Interviewer: What is the target?

Designer: A WXG100 family type VII secretion target from Pseudonocardia, or possibly one domain of it.

Interviewer: And the site? Here are the target and the starting design, an 86-residue minibinder.

Target: MQPTVQLDPDRLRAHATRAAELAEVLRPQSTPHREAVLACRRSAGGEAVLAELDRLTTTVRRAAEELADLARALRSAAIEFETVDRDLGRDISLTERGLS

Starting design: MSVENVLRIYEKIAEDYVITQGILDYYFTEKAPEGLTERDLEFLLELKKVGTKQVEEASKYIKDPDKFDEWLDKEFKKVFEKYKNQ

Computed backbone of the complex, before any changes:
């Protein structure tokens, strides 16, 4: 029986790899130079820029953490699916909505 | 819900994030020593607001990543057009 909306371990691992790669891209990589921060604080409107930079960094870091968690969950699901399938025989095809 | 749609949205976010961080780095390394103008600061503020908004709004577009792409490109275009002429 070929699944029509089946999630299989190889697809789960491929998604996990993509999620992990995206988490690395979104990981904050730079801190503003000290001199640039001081220049911003002396300028009208500079504190608003620094506050928005902080907010962006926090928001992106959280997204990166969520993507890393998703990658781990997908890898764990792939292992569990293989184990259950081997031990108990395949029960049913998974649907298109698989992981939601 | 599709994991593929989620990943596609975050691929778009990652692409735009890299570009906007490059712009920020340029302003803080090349322009800041000579002084950032009020217009420079307004541009950076608006650019970073779109950057934050793309992450905050992503969940609304999980069922339609094409609409996310269109919306996000439009938001960035508004900022670039507003500050295009000095």
């Amino acid at each position: 029986m070929q699944p029509t909306v089946q999630l299989d371990p190889d697809r789960l691992r491929a998604h996990a790899t993509r999620a992990a790669e995206l988490a690395e891209v979104l990981r904050p990589q730079s801190t503003p130079h000290r001199e640039a921060v001081l220049a911003c604080r002396r300028s009208a409107g500079g504190e608003a820029v620094l506050a928005e930079l902080d907010r962006l960094t926090t928001t992106v870091r959280r997204a990166a953490e969520e993507l890393a968690d998703l990658a781990r969950a997908l890898r764990s699901a792939a292992i569990e699916f293989e184990t259950v399938d081997r031990d108990l025989g395949r029960d049913i095809s998974l649907t298109e909505r698989g992981l939601s | 819900m599709s994991v593929e749609n989620v990943l596609r949205i975050y691929e778009k976010i990652a692409e735009d994030y890299v570009i906007t961080q490059g712009i920020l780095d340029y302003y803080f390394t090349e322009k800041a020593p000579e002084g950032l103008t009020e217009r420079d600061l307004e541009f950076l503020l608006e650019l970073k607001k779109v950057g934050t908004k793309q992450v905050e709004e992503a969940s609304k577009y999980i069922k339609d990543p094409d609409k996310f792409d269109e919306w996000l490109d439009k938001e960035f275009k508004k900022v670039f057009e507003k500050y295009k002429n000095q």

Designer: The site is a mostly helical surface, with nonpolar residues such as Leu22, Leu26, Val49 and Leu53 alongside charged Arg18, Glu52 and Arg55. The binder's first two helices lie against it. Every structure and outcome here is computed, not measured.

Interviewer: Each round mutates the binder and is judged against the best design so far. Does Val55 to Ile hurt binding?

Designer: No, it's predicted to help, and it is carried forward. In the second helix, valine rests against the target's Thr59, while isoleucine also reaches Val60. The extra carbon probably fills nonpolar space.

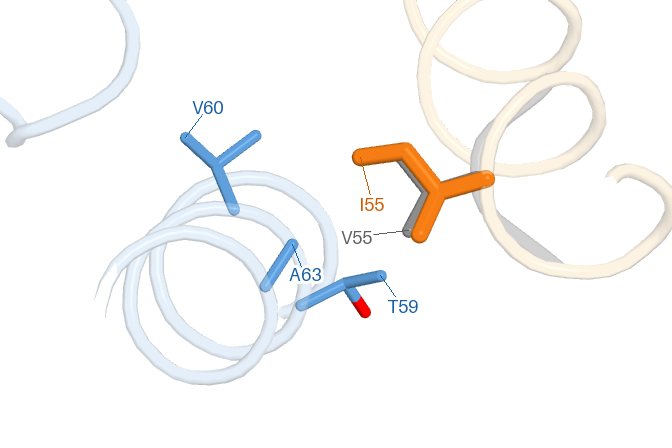
Val55 to Ile near target Thr59, Val60 and Ala63, with the old side chain gray, the new one orange and target residues blue. Only one of the repeated predictions is pictured each time, with dashes for its possible hydrogen bonds; the text counts only contacts that most of the models share.

Interviewer: Assume Ile13 to Val is introduced. Is binding predicted to drop?

Designer: Yes, so Ile13 stays. Both side chains only graze the target's Leu26 from the first helix, so the contacts don't explain the loss.

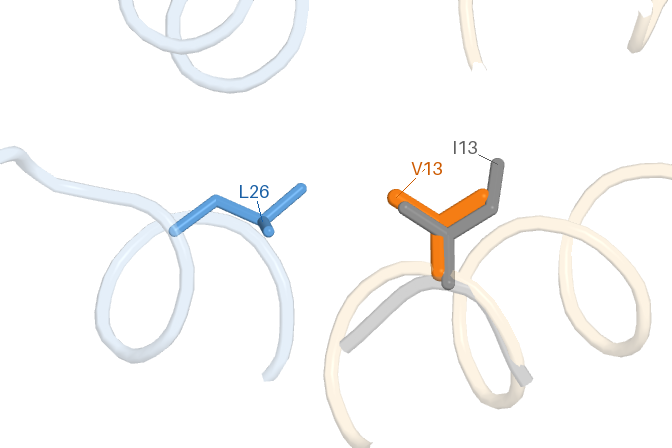
Ile13 to Val beside target Leu26.

Interviewer: Is the Gly51 to Lys variant going to bind worse?

Designer: Yes, worse in the prediction, and it is dropped. In the second helix, lysine lies against the target's Leu56, which glycine hardly reaches. The binder's Ile13 settles onto target Leu26, but its Thr52 loses a hydrogen bond to target Glu52. A long, charged side chain may fit poorly beside that leucine.

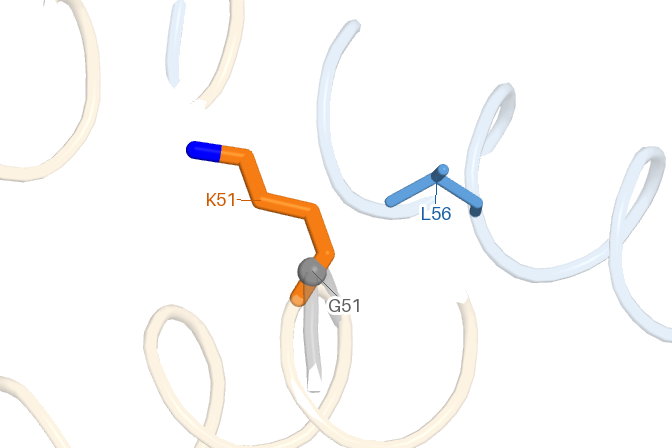
Gly51 to Lys beside target Leu56.

Interviewer: Does Val18 to Tyr compromise recognition?

Designer: Yes, predicted recognition suffers, so valine stays. It brushes the target's Val25 from the first helix, whereas tyrosine finds no lasting contact. The ring may be too bulky to settle there.

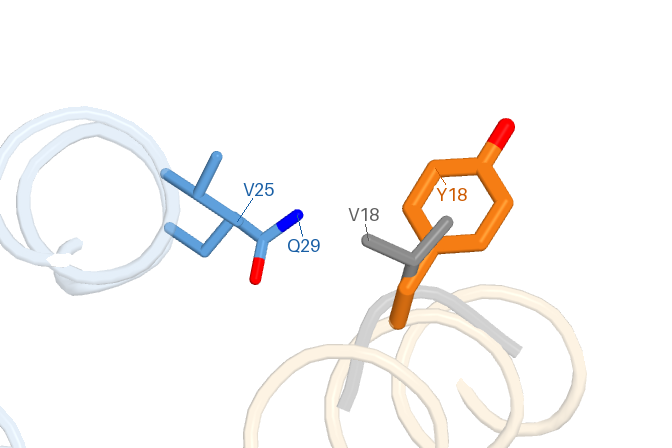
Val18 to Tyr near target Val25 and Gln29.

Interviewer: Is Leu7 to Ser bad news for binding?

Designer: Yes, predicted binding suffers badly, and leucine stays. From the first helix it nestles against the target's His15, Arg18 and Ala19. With serine, the binder can't be placed reliably at all. A small polar side chain probably removes a hydrophobic anchor.

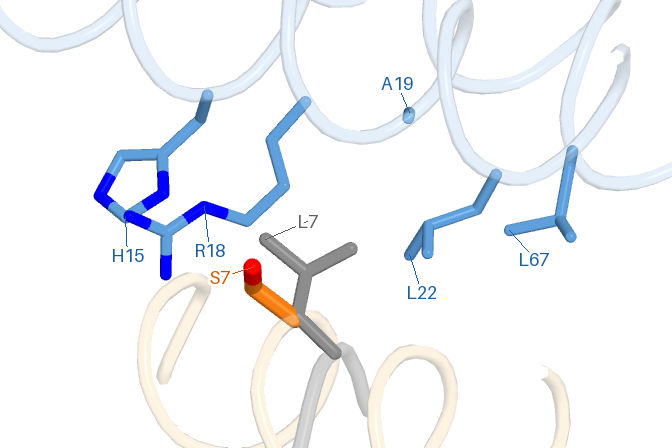
Leu7 to Ser among target His15, Arg18, Ala19, Leu22 and Leu67.

Interviewer: Does Val3 to His retain, exceed or fall short of the binding of the best design so far?

Designer: It's predicted to fall short, and is set aside. Early in the first helix, valine touches the target's His15. Histidine keeps that contact, hydrogen bonds to it and reaches target Leu74. The binder's Tyr10 gains target Ala63, while its Leu7 loses target Arg18. These mixed changes offer no clear cause.

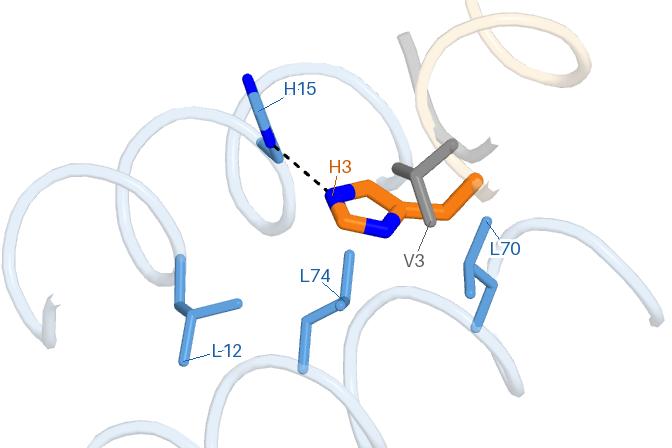
Val3 to His near target Leu12, His15, Leu70 and Leu74.

Interviewer: Does Lys48 to Leu hurt binding?

Designer: No, it's predicted to help greatly, and it joins Ile55 in the best design so far. Going into this round, the second-helix lysine leans on the target's Leu56. Leucine sits against Glu52 and Leu53 instead. The binder's Phe28 and Leu44 pick up target Pro32 and Val49 respectively, though its Thr52 leaves target Thr59. Burying leucine in this largely nonpolar patch probably costs less than burying a charge.

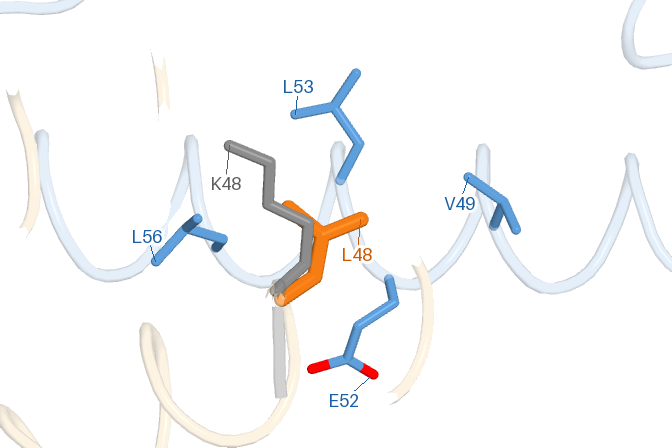
Lys48 to Leu among target Val49, Glu52, Leu53 and Leu56.

Interviewer: Suppose we introduce Lys67 to Ala. Does predicted binding drop?

Designer: No, it stays level, so the mutation isn't adopted. The position is in the third helix, where neither side chain has a stable contact with the target.

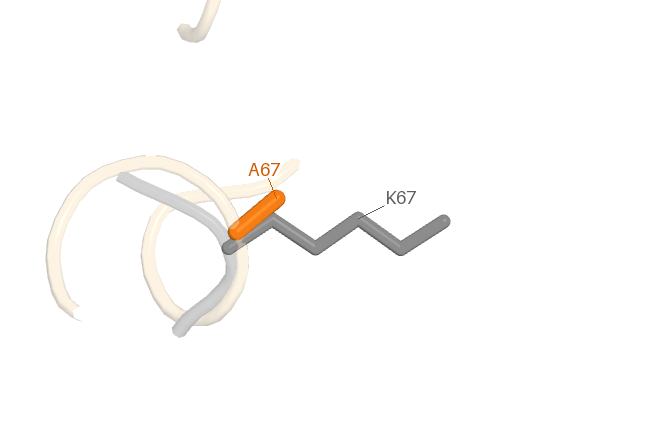
Lys67 to Ala, with no target residue close enough to draw.

Interviewer: Will the Met1 to Pro variant bind worse?

Designer: No, about equally in the prediction, and methionine stays. Neither residue engages the target consistently from this loop at the binder's tip.

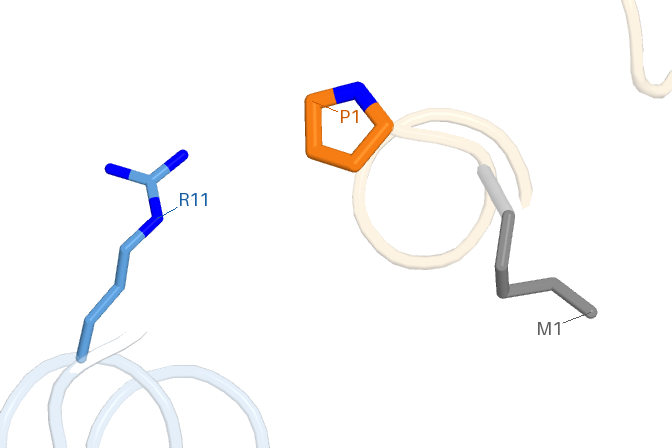
Met1 to Pro near target Arg11, with the old binder laid onto the new pose.

Interviewer: Does Leu45 to Lys compromise recognition?

Designer: No, predicted recognition is essentially unaffected, and leucine stays. It presses on the target's Ala48, Val49 and Glu52 from the second helix, while lysine only skims them. The binder's Thr52 trades its hydrogen bond to target Glu52 for contact with Thr59. Position 45 may be exposed enough to accept a charge.

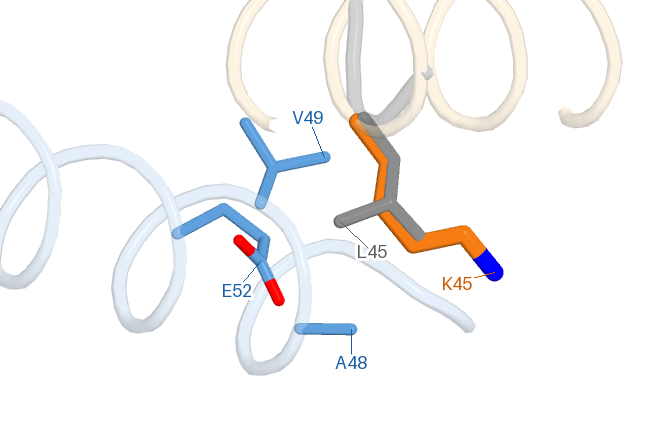
Leu45 to Lys near target Ala48, Val49 and Glu52.

Interviewer: Is Val18 to Leu bad news?

Designer: No, the predicted news is neutral, so it isn't kept. Leucine makes firmer contact with the target's Val25 than valine does, without benefit. This spot seems to tolerate an aliphatic side chain better than tyrosine's ring.

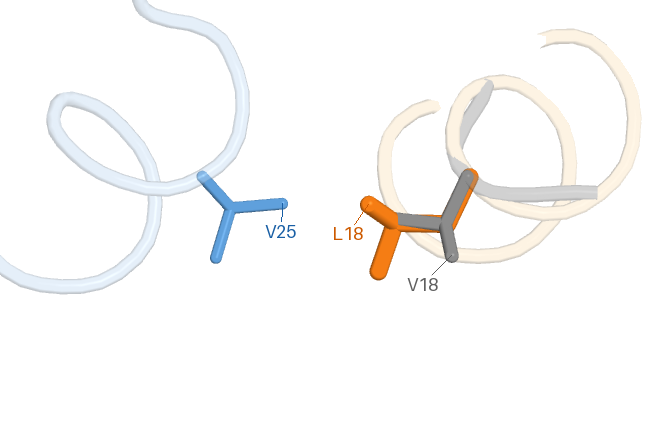
Val18 to Leu beside target Val25.

Interviewer: Does Leu41 to Phe match, beat or trail the best design so far?

Designer: It matches it in predicted binding, and leucine stays. From the second helix, both cover the target's Gly45, Gly46 and Val49, with phenylalanine exchanging Ser43 for Cys40. The binder's Tyr17 gains a hydrogen bond to the backbone of target Pro28, while its Ala14 loses target Leu26. The glycines probably leave room for either shape.

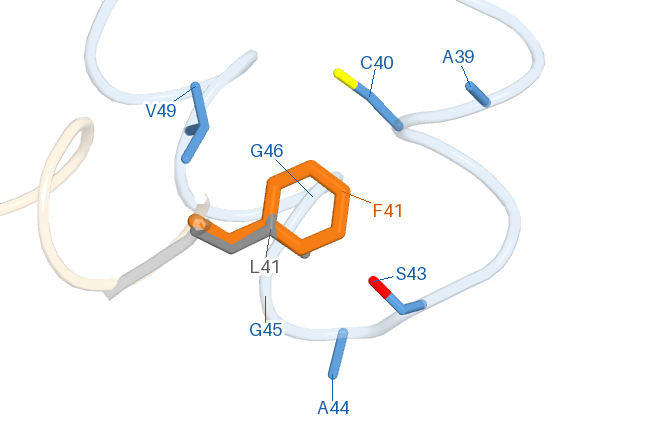
Leu41 to Phe near target Cys40, Ser43, Gly45, Gly46 and Val49.

Interviewer: Does Glu11 to Leu hurt binding?

Designer: No, predicted binding is essentially unchanged, and glutamate stays. In the first helix, it forms a salt bridge with the target's Arg18 and touches Leu22. Leucine keeps only Leu22, and the binder's Glu4 loses its own bridge to that arginine. Such bridges may add little because water competes for the charges.

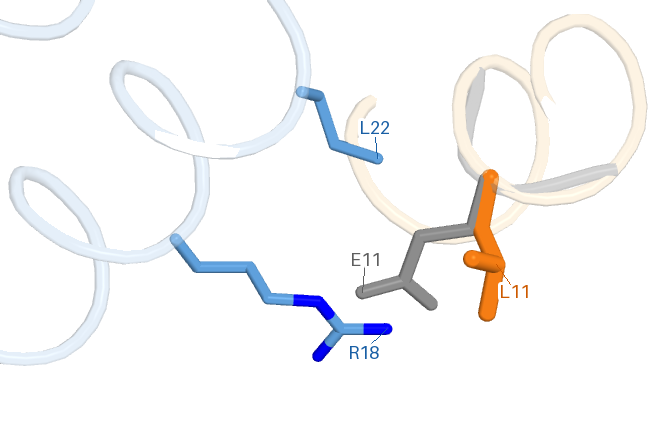
Glu11 to Leu near target Arg18 and Leu22.

Interviewer: Assume Lys49 to Ala is introduced. Is binding predicted to drop?

Designer: No, it should hold level, and isn't carried forward. Alanine gives up this second-helix lysine's contact with the target's Glu52. The binder's Tyr17 and Gln21 gain hydrogen bonds to the backbone of target Pro28, its Ala14 loses target Leu26, and its Thr52 shifts from target Glu52 to Thr59. The lysine looks dispensable.

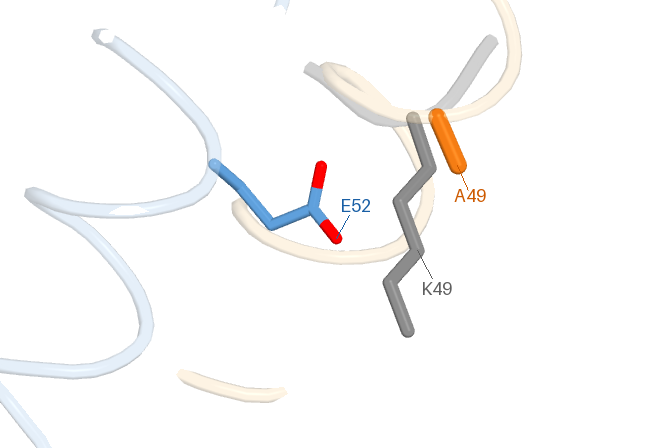
Lys49 to Ala beside target Glu52.

Interviewer: Is the Leu7 to Ile variant going to bind worse?

Designer: No, it's expected to bind about equally, and leucine stays. Isoleucine keeps the target's His15 and Arg18 but loses Ala19. Smaller shifts elsewhere include the binder's Glu11 lying against target Arg18 as its Glu4 loses that salt bridge. Taken with serine, this suggests hydrophobic bulk matters more here than exact shape.

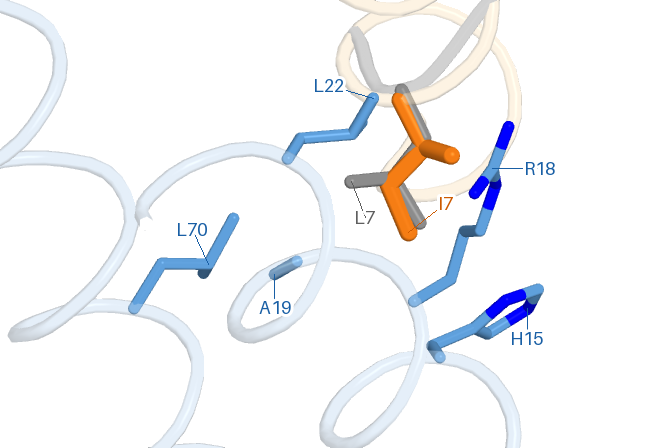
Leu7 to Ile among target His15, Arg18, Ala19, Leu22 and Leu70.

Interviewer: Does Glu56 to Phe compromise recognition?

Designer: No, predicted recognition holds, and glutamate stays. This second-helix position swaps a salt bridge with the target's Arg55 for ring contact with Thr59, and the binder's Gln21 hydrogen bonds to the backbone of target Pro28. The gains may simply offset the loss.

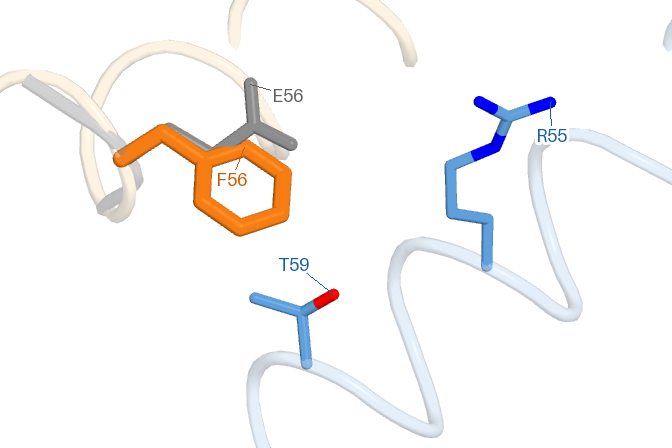
Glu56 to Phe near target Arg55 and Thr59.

Interviewer: Is Val3 to His bad news now that the binder carries Leu48?

Designer: No, this time the prediction is neutral, though valine stays. Valine now touches the target's His15 and Leu74, and histidine keeps both while hydrogen bonding to His15. Elsewhere, the binder gains contacts with target Ala63 and Thr59, but its Glu4 salt bridge and Ala14's contact with target Leu26 disappear. The contacts don't explain why the outcome differs, but in neither background does the extra hydrogen bond bring a predicted gain.

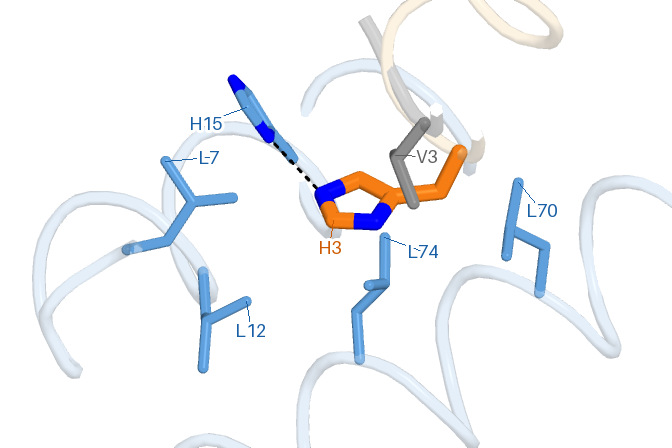
Val3 to His near target Leu7, Leu12, His15, Leu70 and Leu74.

Interviewer: Which design comes out best overall?

Designer: The one combining Val55 to Ile and Lys48 to Leu. It is predicted to bind far better than the start, with a confidently modelled interface.

Final design: MSVENVLRIYEKIAEDYVITQGILDYYFTEKAPEGLTERDLEFLLELLKVGTKQIEEASKYIKDPDKFDEWLDKEFKKVFEKYKNQ

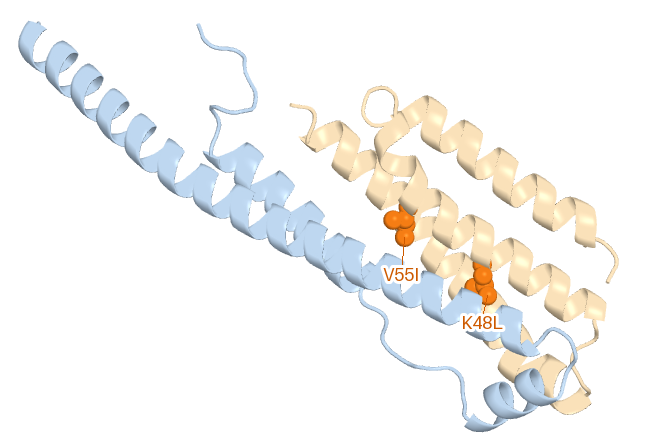
The final complex, with the target pale blue, the binder pale orange and the side chains that differ from the start as orange spheres.

Interviewer: So what does this target want from a binder?

Designer: The predictions favor well-fitted aliphatic side chains at three binder positions: leucine or isoleucine at 7 against target His15 and Arg18, leucine at 48 against target Glu52 and Leu53, and isoleucine at 55 against target Thr59 and Val60. The binder's Tyr10, Ala14, Tyr17 and Phe28 cover more nonpolar surface, though no round tests them.

Binder positions 11, 41, 45, 49 and 56 tolerate the substitutions tried, and no tested salt bridge looks essential. The predictions argue against lysine at 48 or 51, valine at 13, tyrosine at 18 and, above all, a small polar residue such as serine at 7.